Designing a minibinder against a flavodoxin-like domain-containing protein

Target, a flavodoxin-like domain-containing protein from Chloroflexota: MIRVFIFYDTRTGNTGQMARAVAEGANSVEGVEVVLKKVRGGPEKLADADAIIVGSPTRNAQPSRAIKRFLSTLSNVSLQNKVGTAFGSYGWSGEAVEIVKQNLAGLGVRVVDEGVRIKKRPDAEGLARCRELGQTVAQSCSPGHS

Starting binder: MVSLLIENSRGKKSSLRYDDDEDAEEVIVSFLLARARSASSGDGLRVREERRRRNTAFLFLVDPKTGASLNVVVEDKKRPAQAYQDSFLRLLQ

Co-folded model of the target and the binder:
């Protein structure tokens, strides 16, 4: 069973809508278990994750404070051999997605999708891209037919 | 935490685990609707059987034209599973 973990923060609900679409896309791949979690305090157990996808709104040209804190809790853990990417909504600028991707890569995650940035409320096309992102990440956990 | 287990007529299993109390009903119901709509190529899924305990709802859904089916289990230790069941069935129509 391929395990895809999706962690996100959301304030107005926009990034949360994206996270649900990412989960739907990942679950469309055969043999996938999705763990969808809004970030909170406390330790996260990631040893069994095959993929890690992180969603954040952009706040002051950065990921949200909750997402920055979540990423800092991972700084002493190697995520080598996992795949992932990032997504999020923004109002002015959308720097969070690239910043989160760079953080994940620094922890050993192979970034397999450019990510999805959506200005304000997601429309149907934006949510379709989120489903594609989830599917792409899940498919990357099974390179070839093993 | 709320958990959702789904098995289709081909034996494919999937699960979702979600731990945000404030919007768990919206999240779980949205996921169920997406799965139910993607599973049906005929007249849509209909409830064939339903059963519930305080924290667990069981649904068996079948497309009467094609025979495609979903076996669904929703469990939430914090609230009665009835809310997920009722909301899903209302929106499925």
């Amino acid at each position: 069973m391929i395990r895809v973990f999706i962690f996100y923060d959301t304030r107005t609900g926009n990034t949360g809508q994206m996270a649900r679409a990412v989960a739907e896309g990942a679950n469309s791949v055969e043999g996938v278990e999705v763990v969808l979690k809004k970030v909170r305090g406390g330790p996260e157990k990631l040893a069994d994750a095959d993929a890690i996808i992180v969603g954040s709104p952009t706040r002051n040209a950065q990921p949200s404070r909750a997402i920055k804190r979540f990423l800092s809790t991972l700084s002493n853990v190697s995520l080598q051999n996992k795949v992932g990417t990032a997504f999020g909504s923004y109002g002015w600028s959308g720097e969070a997605v690239e910043i989160v991707k760079q953080n994940l890569a620094g922890l050993g995650v192979r970034v397999v999708d450019e990510g999805v940035r959506i200005k304000k409320r997601p429309d149907a096309e934006g949510l379709a891209r989120c489903r594609e992102l989830g599917q792409t990440v899940a498919q990357s956990c099974s390179p070839g037919h093993s | 935490m709320v958990s959702l287990l789904i098995e289709n007529s081909r034996g494919k299993k999937s699960s979702l685990r979600y731990d945000d109390d404030e919007d768990a009903e919206e999240v779980i119901v949205s996921f169920l609707l997406a799965r139910a709509r993607s599973a049906s190529s005929g007249d849509g899924l209909r409830v064939r059987e339903e059963r519930r305990r305080r924290n667990t709802a069981f649904l068996f859904l079948v497309d009467p034209k094609t025979g495609a089916s979903l076996n669904v289990v929703v469990e939430d230790k914090k609230r009665p599973a009835q809310a997920y069941q009722d909301s899903f069935l209302r929106l499925l129509q």

Every structure and binding outcome described here was predicted by computation, not measured.

1. The first design changed the starting binder, the initial reference, by L5S/Y18E/F31Y. Binder Leu5 had no steady contact, Tyr18 touched target Tyr8 and Leu36, and Phe31 rested on target Ala23, Glu24 and Asn27. Predicted binding was greatly reduced. No reliable complex emerged, perhaps because all three changes added polarity.

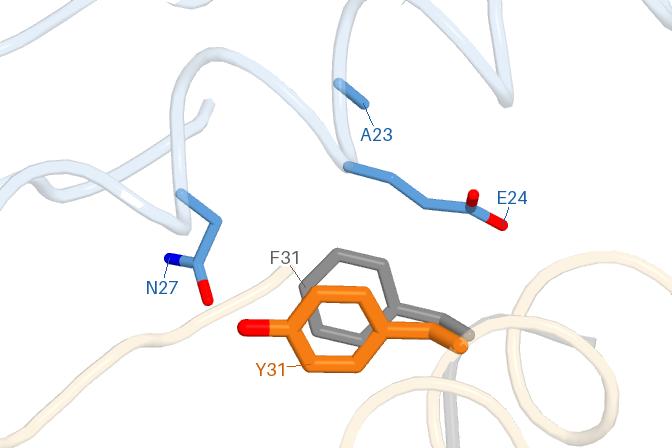
F31Y overlaid on the reference pose near target Ala23, Glu24 and Asn27, with the old side chain gray, the new orange and the target blue. These views use one predicted model apiece and draw its polar contacts as dashes; the text goes by what most predictions agree on, which may be fewer bonds.

2. In D19E/D20N/D23H/S30F, the binder's loop aspartates had contacted target Lys37, Lys38 and Arg40, while helical Asp23 and Ser30 had grazed target Arg20 and Glu24, respectively. Predicted binding improved, making this the reference. Glu19 formed a backbone hydrogen bond with target Leu36, Asn20 bonded to target Lys38's backbone, and Phe30 covered target Arg20 and Glu24. Longer strand pairing or added packing may have helped.

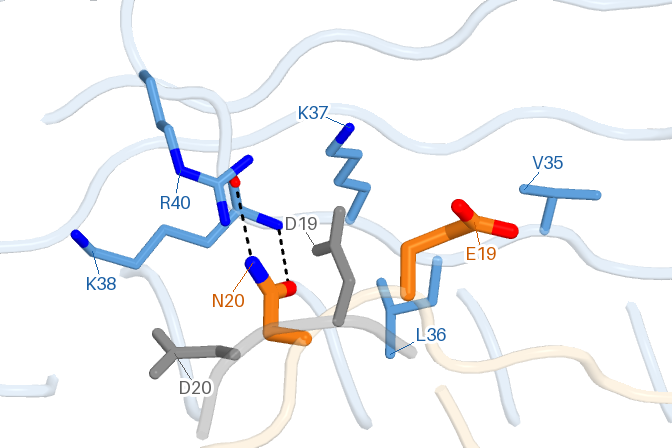
D19E/D20N beside target Val35 through Lys38 and Arg40.

3. Next came R17F/N20Y/F31L. Binder Arg17, on the second strand, paired with target Val34 and Leu36 and formed a salt bridge with target Glu33. Asn20 held target Lys38, and Phe31 lay against the target helix. The design scored far below the reference, without a credible pose. Removing two polar side chains from charged surroundings possibly contributed.

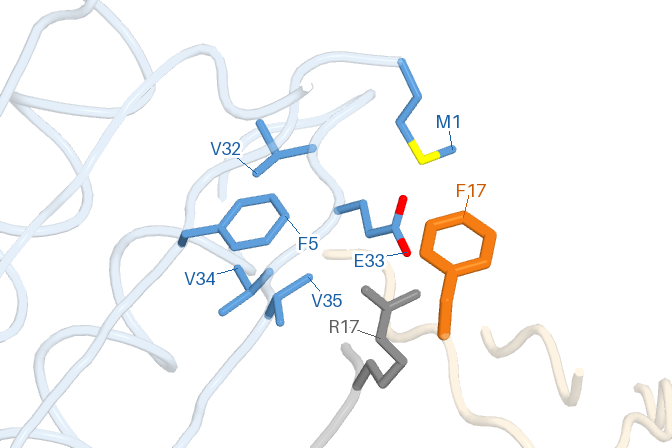
R17F overlaid on the reference pose near target Met1, Phe5 and Val32 through Val35.

4. R10G/E22L/F30I replaced binder Arg10, a loop residue bridging to target Glu30; Glu22, which brushed target Lys38; and Phe30, which covered target Arg20 and Glu24. Predicted binding was much weaker. The placement became uncertain, plausibly because glycine removed the charge pair and loosened the loop.

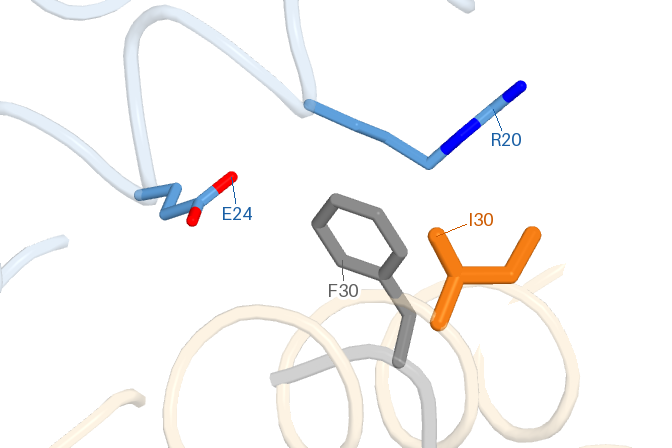
F30I beside target Arg20 and Glu24.

5. K13Y/Y18V altered the binder's second strand, where Lys13 paired with target Gly31's backbone and Tyr18 leaned on target Leu36. This was predicted to weaken binding sharply. Tyr13 lost the backbone bond and Val18 only skimmed target Leu36, suggesting looser strand pairing.

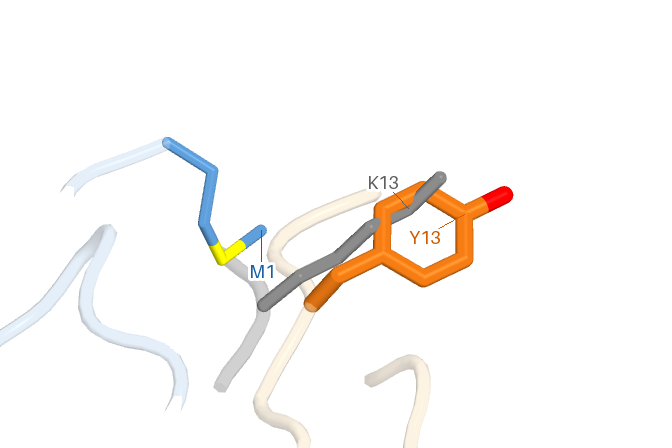
K13Y beside target Met1.

6. Y18V/F31A/E50V shrank binder Tyr18, on target Leu36, and Phe31, on target Arg20, Ala23, Glu24 and Leu36. Glu50 lay outside the interface. The design scored above the reference and replaced it. Val18 retained its packing, while Ala31 and Phe30 made little contact, and His23 and Val27 settled onto target Arg20. Less bulk may have let the helix reseat. Valine's acceptance here pointed toward K13Y as the problem in design 5.

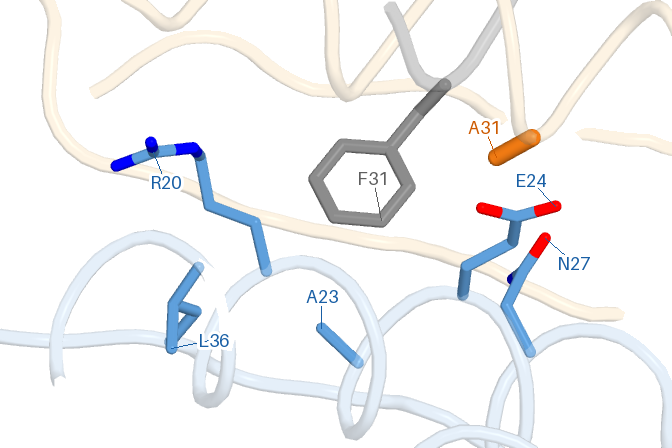
F31A near target Arg20, Ala23, Glu24, Asn27 and Leu36.

7. S15E/R17K/E19A followed. Binder Ser15 and Arg17 paired with the target strand from Val32 to Leu36, and Arg17 and Glu19 formed salt bridges with target Glu33 and Arg40, respectively. Predicted binding fell steeply, leaving no dependable pose. Glu15 might have repelled target Glu33, and Ala19 could offer no charge.

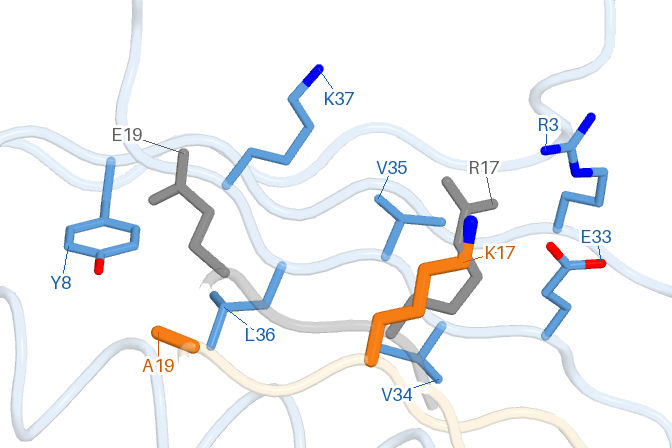
E19A/R17K overlaid on the reference pose near target Arg3, Tyr8 and Glu33 through Lys37.

8. F30S/A34L changed two residues of the binder's first helix that only brushed target Glu24. The pair was predicted to strengthen binding and was carried forward. The restored Ser30 hydrogen-bonded to target Glu24 while Leu34 packed against it, apparently suiting both its charged tip and its nonpolar stem.

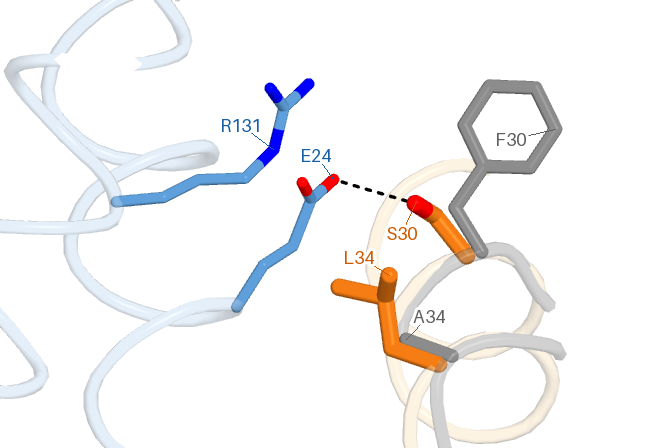
A34L/F30S near target Glu24 and Arg131.

9. In S14Y/E19D/V27I, binder Ser14 had lightly touched the target loop around Gly31, Glu19 had paired with the target backbone and bridged to its Lys37, and Val27 had met target Arg20. Predicted binding was far weaker. Tyr14 leaned on target Glu30, Asp19 bridged to target Arg40 instead, and Ile27 kept its contact. Binder Asn8 and Asn20 lost hydrogen bonds, suggesting disturbance at both ends of the paired strand.

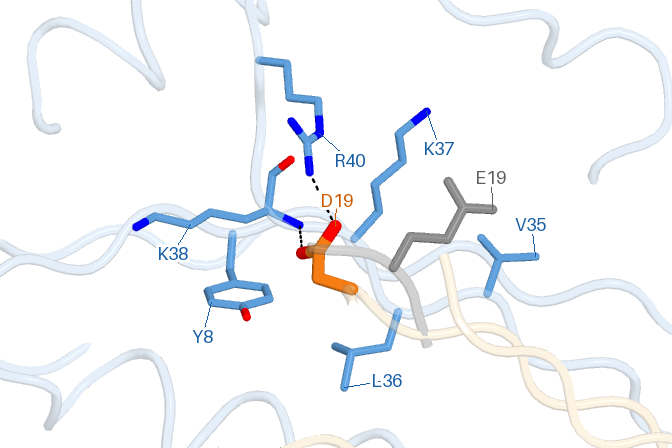
E19D near target Tyr8, Val35 through Lys38 and Arg40.

10. E19D/N20D/A31F/L34A restored four starting residues. Binder Glu19 and Asn20 had gripped the target around Lys37 and Lys38, while Ala31 grazed target Glu24 and Leu34 packed on it. The design scored far below the reference. Asp19 gained a salt bridge and Phe31 added packing, but Asp20 left target Lys38, Ala34 lost contact, and binder Asn8 and Arg10 released target Glu30. The local gains seemingly came at a greater cost elsewhere.

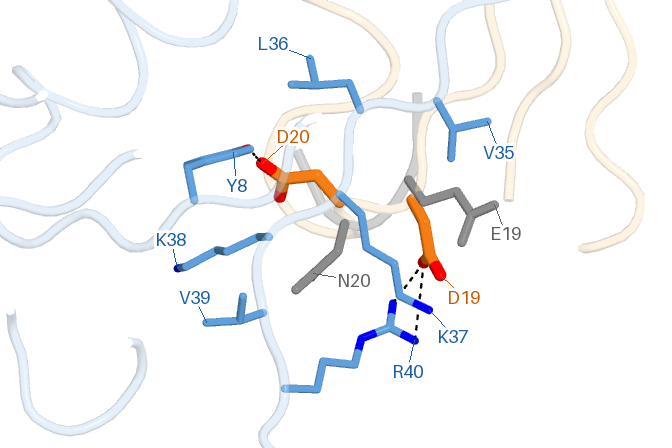
E19D/N20D near target Tyr8 and Val35 through Arg40.

11. E19L/N20F/D21I/L34A changed the binder loop, which contacted target Tyr8, Arg20, Lys37, Lys38 and Arg40, along with Leu34 on target Glu24. Predicted binding was drastically reduced. No convincing complex formed, probably because a hydrophobic loop suited this basic surface poorly.

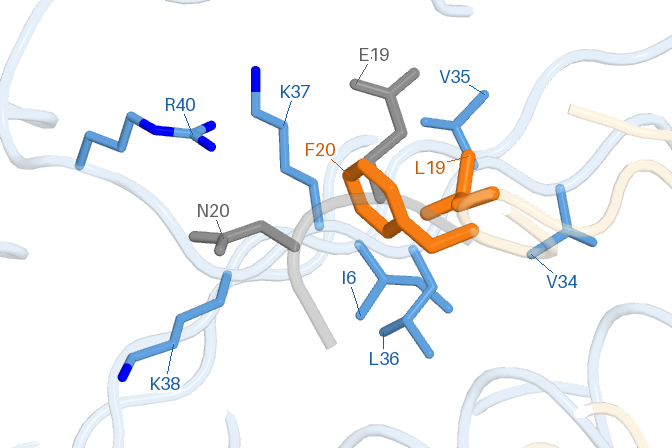
N20F/E19L overlaid on the reference pose near target Ile6, Val34 through Lys38 and Arg40.

12. R17I/D21W replaced binder Arg17, backbone-paired with target Val34 and Leu36, and Asp21, which bonded to target Tyr8 and Arg20. The changes were predicted to weaken binding greatly. The pose was unresolved; bulky, uncharged tryptophan may have fitted badly in the aspartate's polar site.

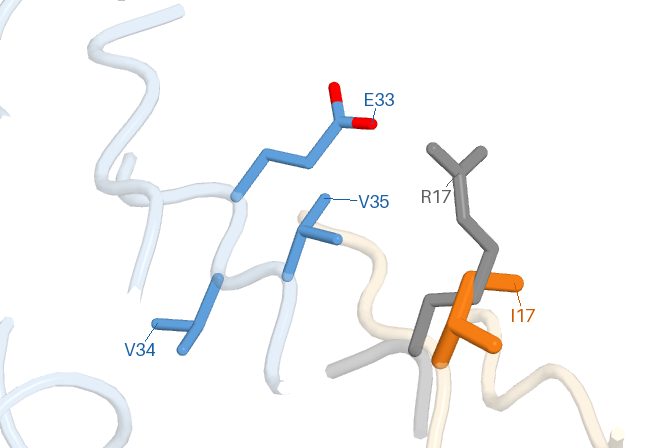
R17I overlaid on the reference pose near target Glu33, Val34 and Val35.

13. L16N/V27A altered binder Leu16, resting on target Val34, and Val27, resting on target Arg20. Predicted binding was much weaker, with no trustworthy pose. Both changes removed nonpolar surface, which likely supported the interface or the binder's own fold.

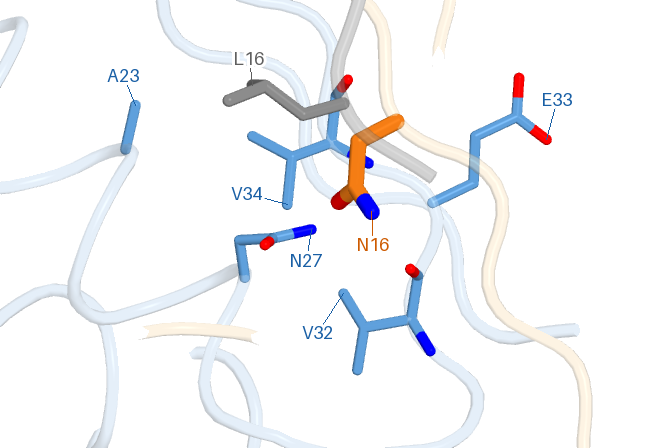
L16N overlaid on the reference pose near target Ala23, Asn27 and Val32 through Val34.

14. R48K/S87R changed the binder's third strand and second helix, at positions without steady target contact. Predicted binding improved, and the design became the reference. Neither new residue engaged the target, so the contacts did not explain the gain.

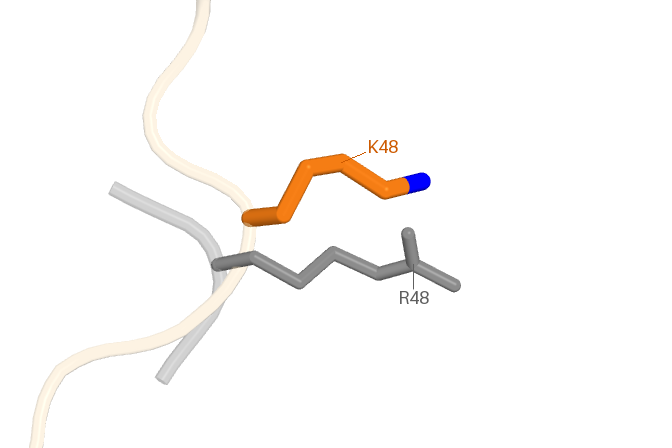
R48K, with no target residue close enough to draw.

15. In L4I/I6A/R10L/V27I, binder Leu4 and Ile6 had grazed target Asn27, Arg10 had bridged to target Glu30, and Val27 had touched target Arg20. This scored far below the reference. Ile27 additionally reached target Leu36, but the other three made no steady contact, and binder Asn8 also let go of target Glu30. Losing that anchor was a plausible cause.

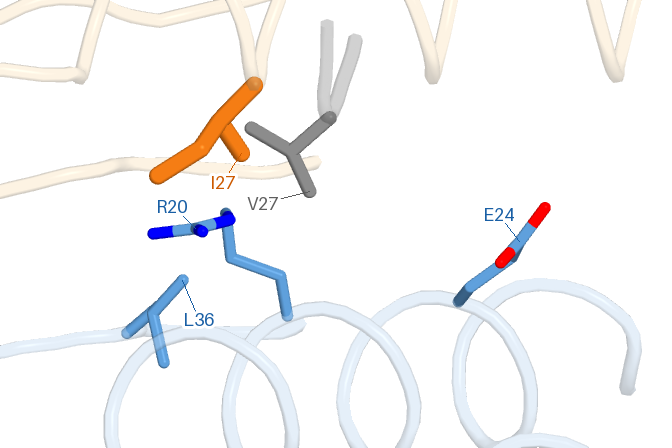
V27I near target Arg20, Glu24 and Leu36.

16. V2A/L5H changed two residues of the binder's first strand that lacked steady target contact. Predicted binding was essentially unchanged, and the reference was kept. Both positions stayed outside the interface and appeared tolerant, although binder Val18 lost its packing on target Leu36.

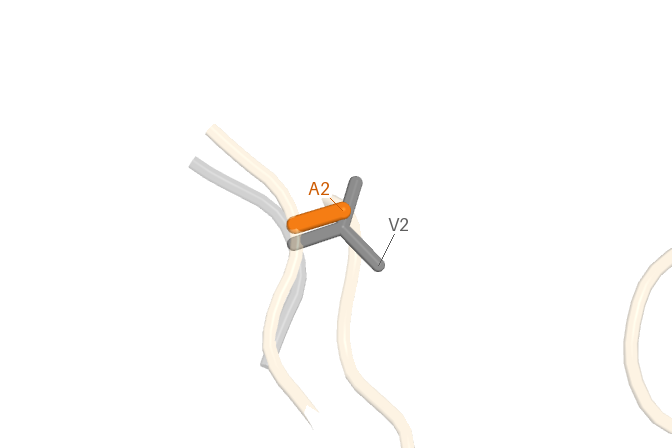
V2A, with no target residue close enough to draw.

17. S14T/R35A replaced binder Ser14, beside the target's Gly31 loop, and helical Arg35, which bonded to target Asn27's backbone and touched its Ser28. Predicted binding was reduced. Thr14 leaned on target Glu30, as Tyr14 had, and Ala35 made no steady contact. Either crowding at the loop or the lost hydrogen bond could have been responsible.

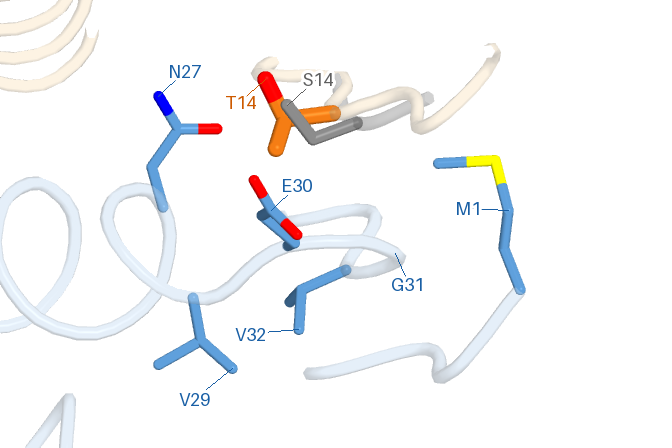
S14T near target Met1, Asn27 and Val29 through Val32.

Design 14 was the best overall, with a confidently modelled interface and much stronger predicted binding than the start. It carried Y18V/D19E/D20N/D23H/F31A/A34L/R48K/E50V/S87R.

Final binder: MVSLLIENSRGKKSSLRVENDEHAEEVIVSALLLRARSASSGDGLRVKEVRRRRNTAFLFLVDPKTGASLNVVVEDKKRPAQAYQDRFLRLLQ

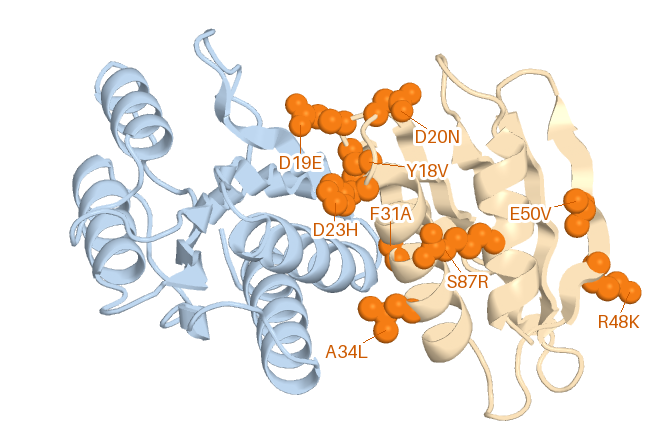
The final complex, with the target pale blue, the binder pale orange and side chains that differ from the start as orange spheres.

The predictions favored a binder strand pairing with target Gly31 through Leu36, through the backbones of binder Lys13, Ser15 and Arg17, with nonpolar Leu16 and Val18 covering target Val34 and Leu36. At one end, target Glu30 suited the binder's hydrogen-bonding Asn8 and positive Arg10. At the other, target Lys37, Lys38 and Arg40 suited a polar binder loop with glutamate at 19.

Against the target helix, they favored binder His23 and Val27 on target Arg20; small Ser30 and Ala31 with a larger Leu34 around target Glu24; and Arg35 reaching target Asn27's backbone. They disfavored designs that made binder positions 17 or 19 to 21 hydrophobic, enlarged Ser14, put a polar residue at 16, or removed Arg10 or Arg35. Because changes always came in groups, these preferences for single positions remained inferences.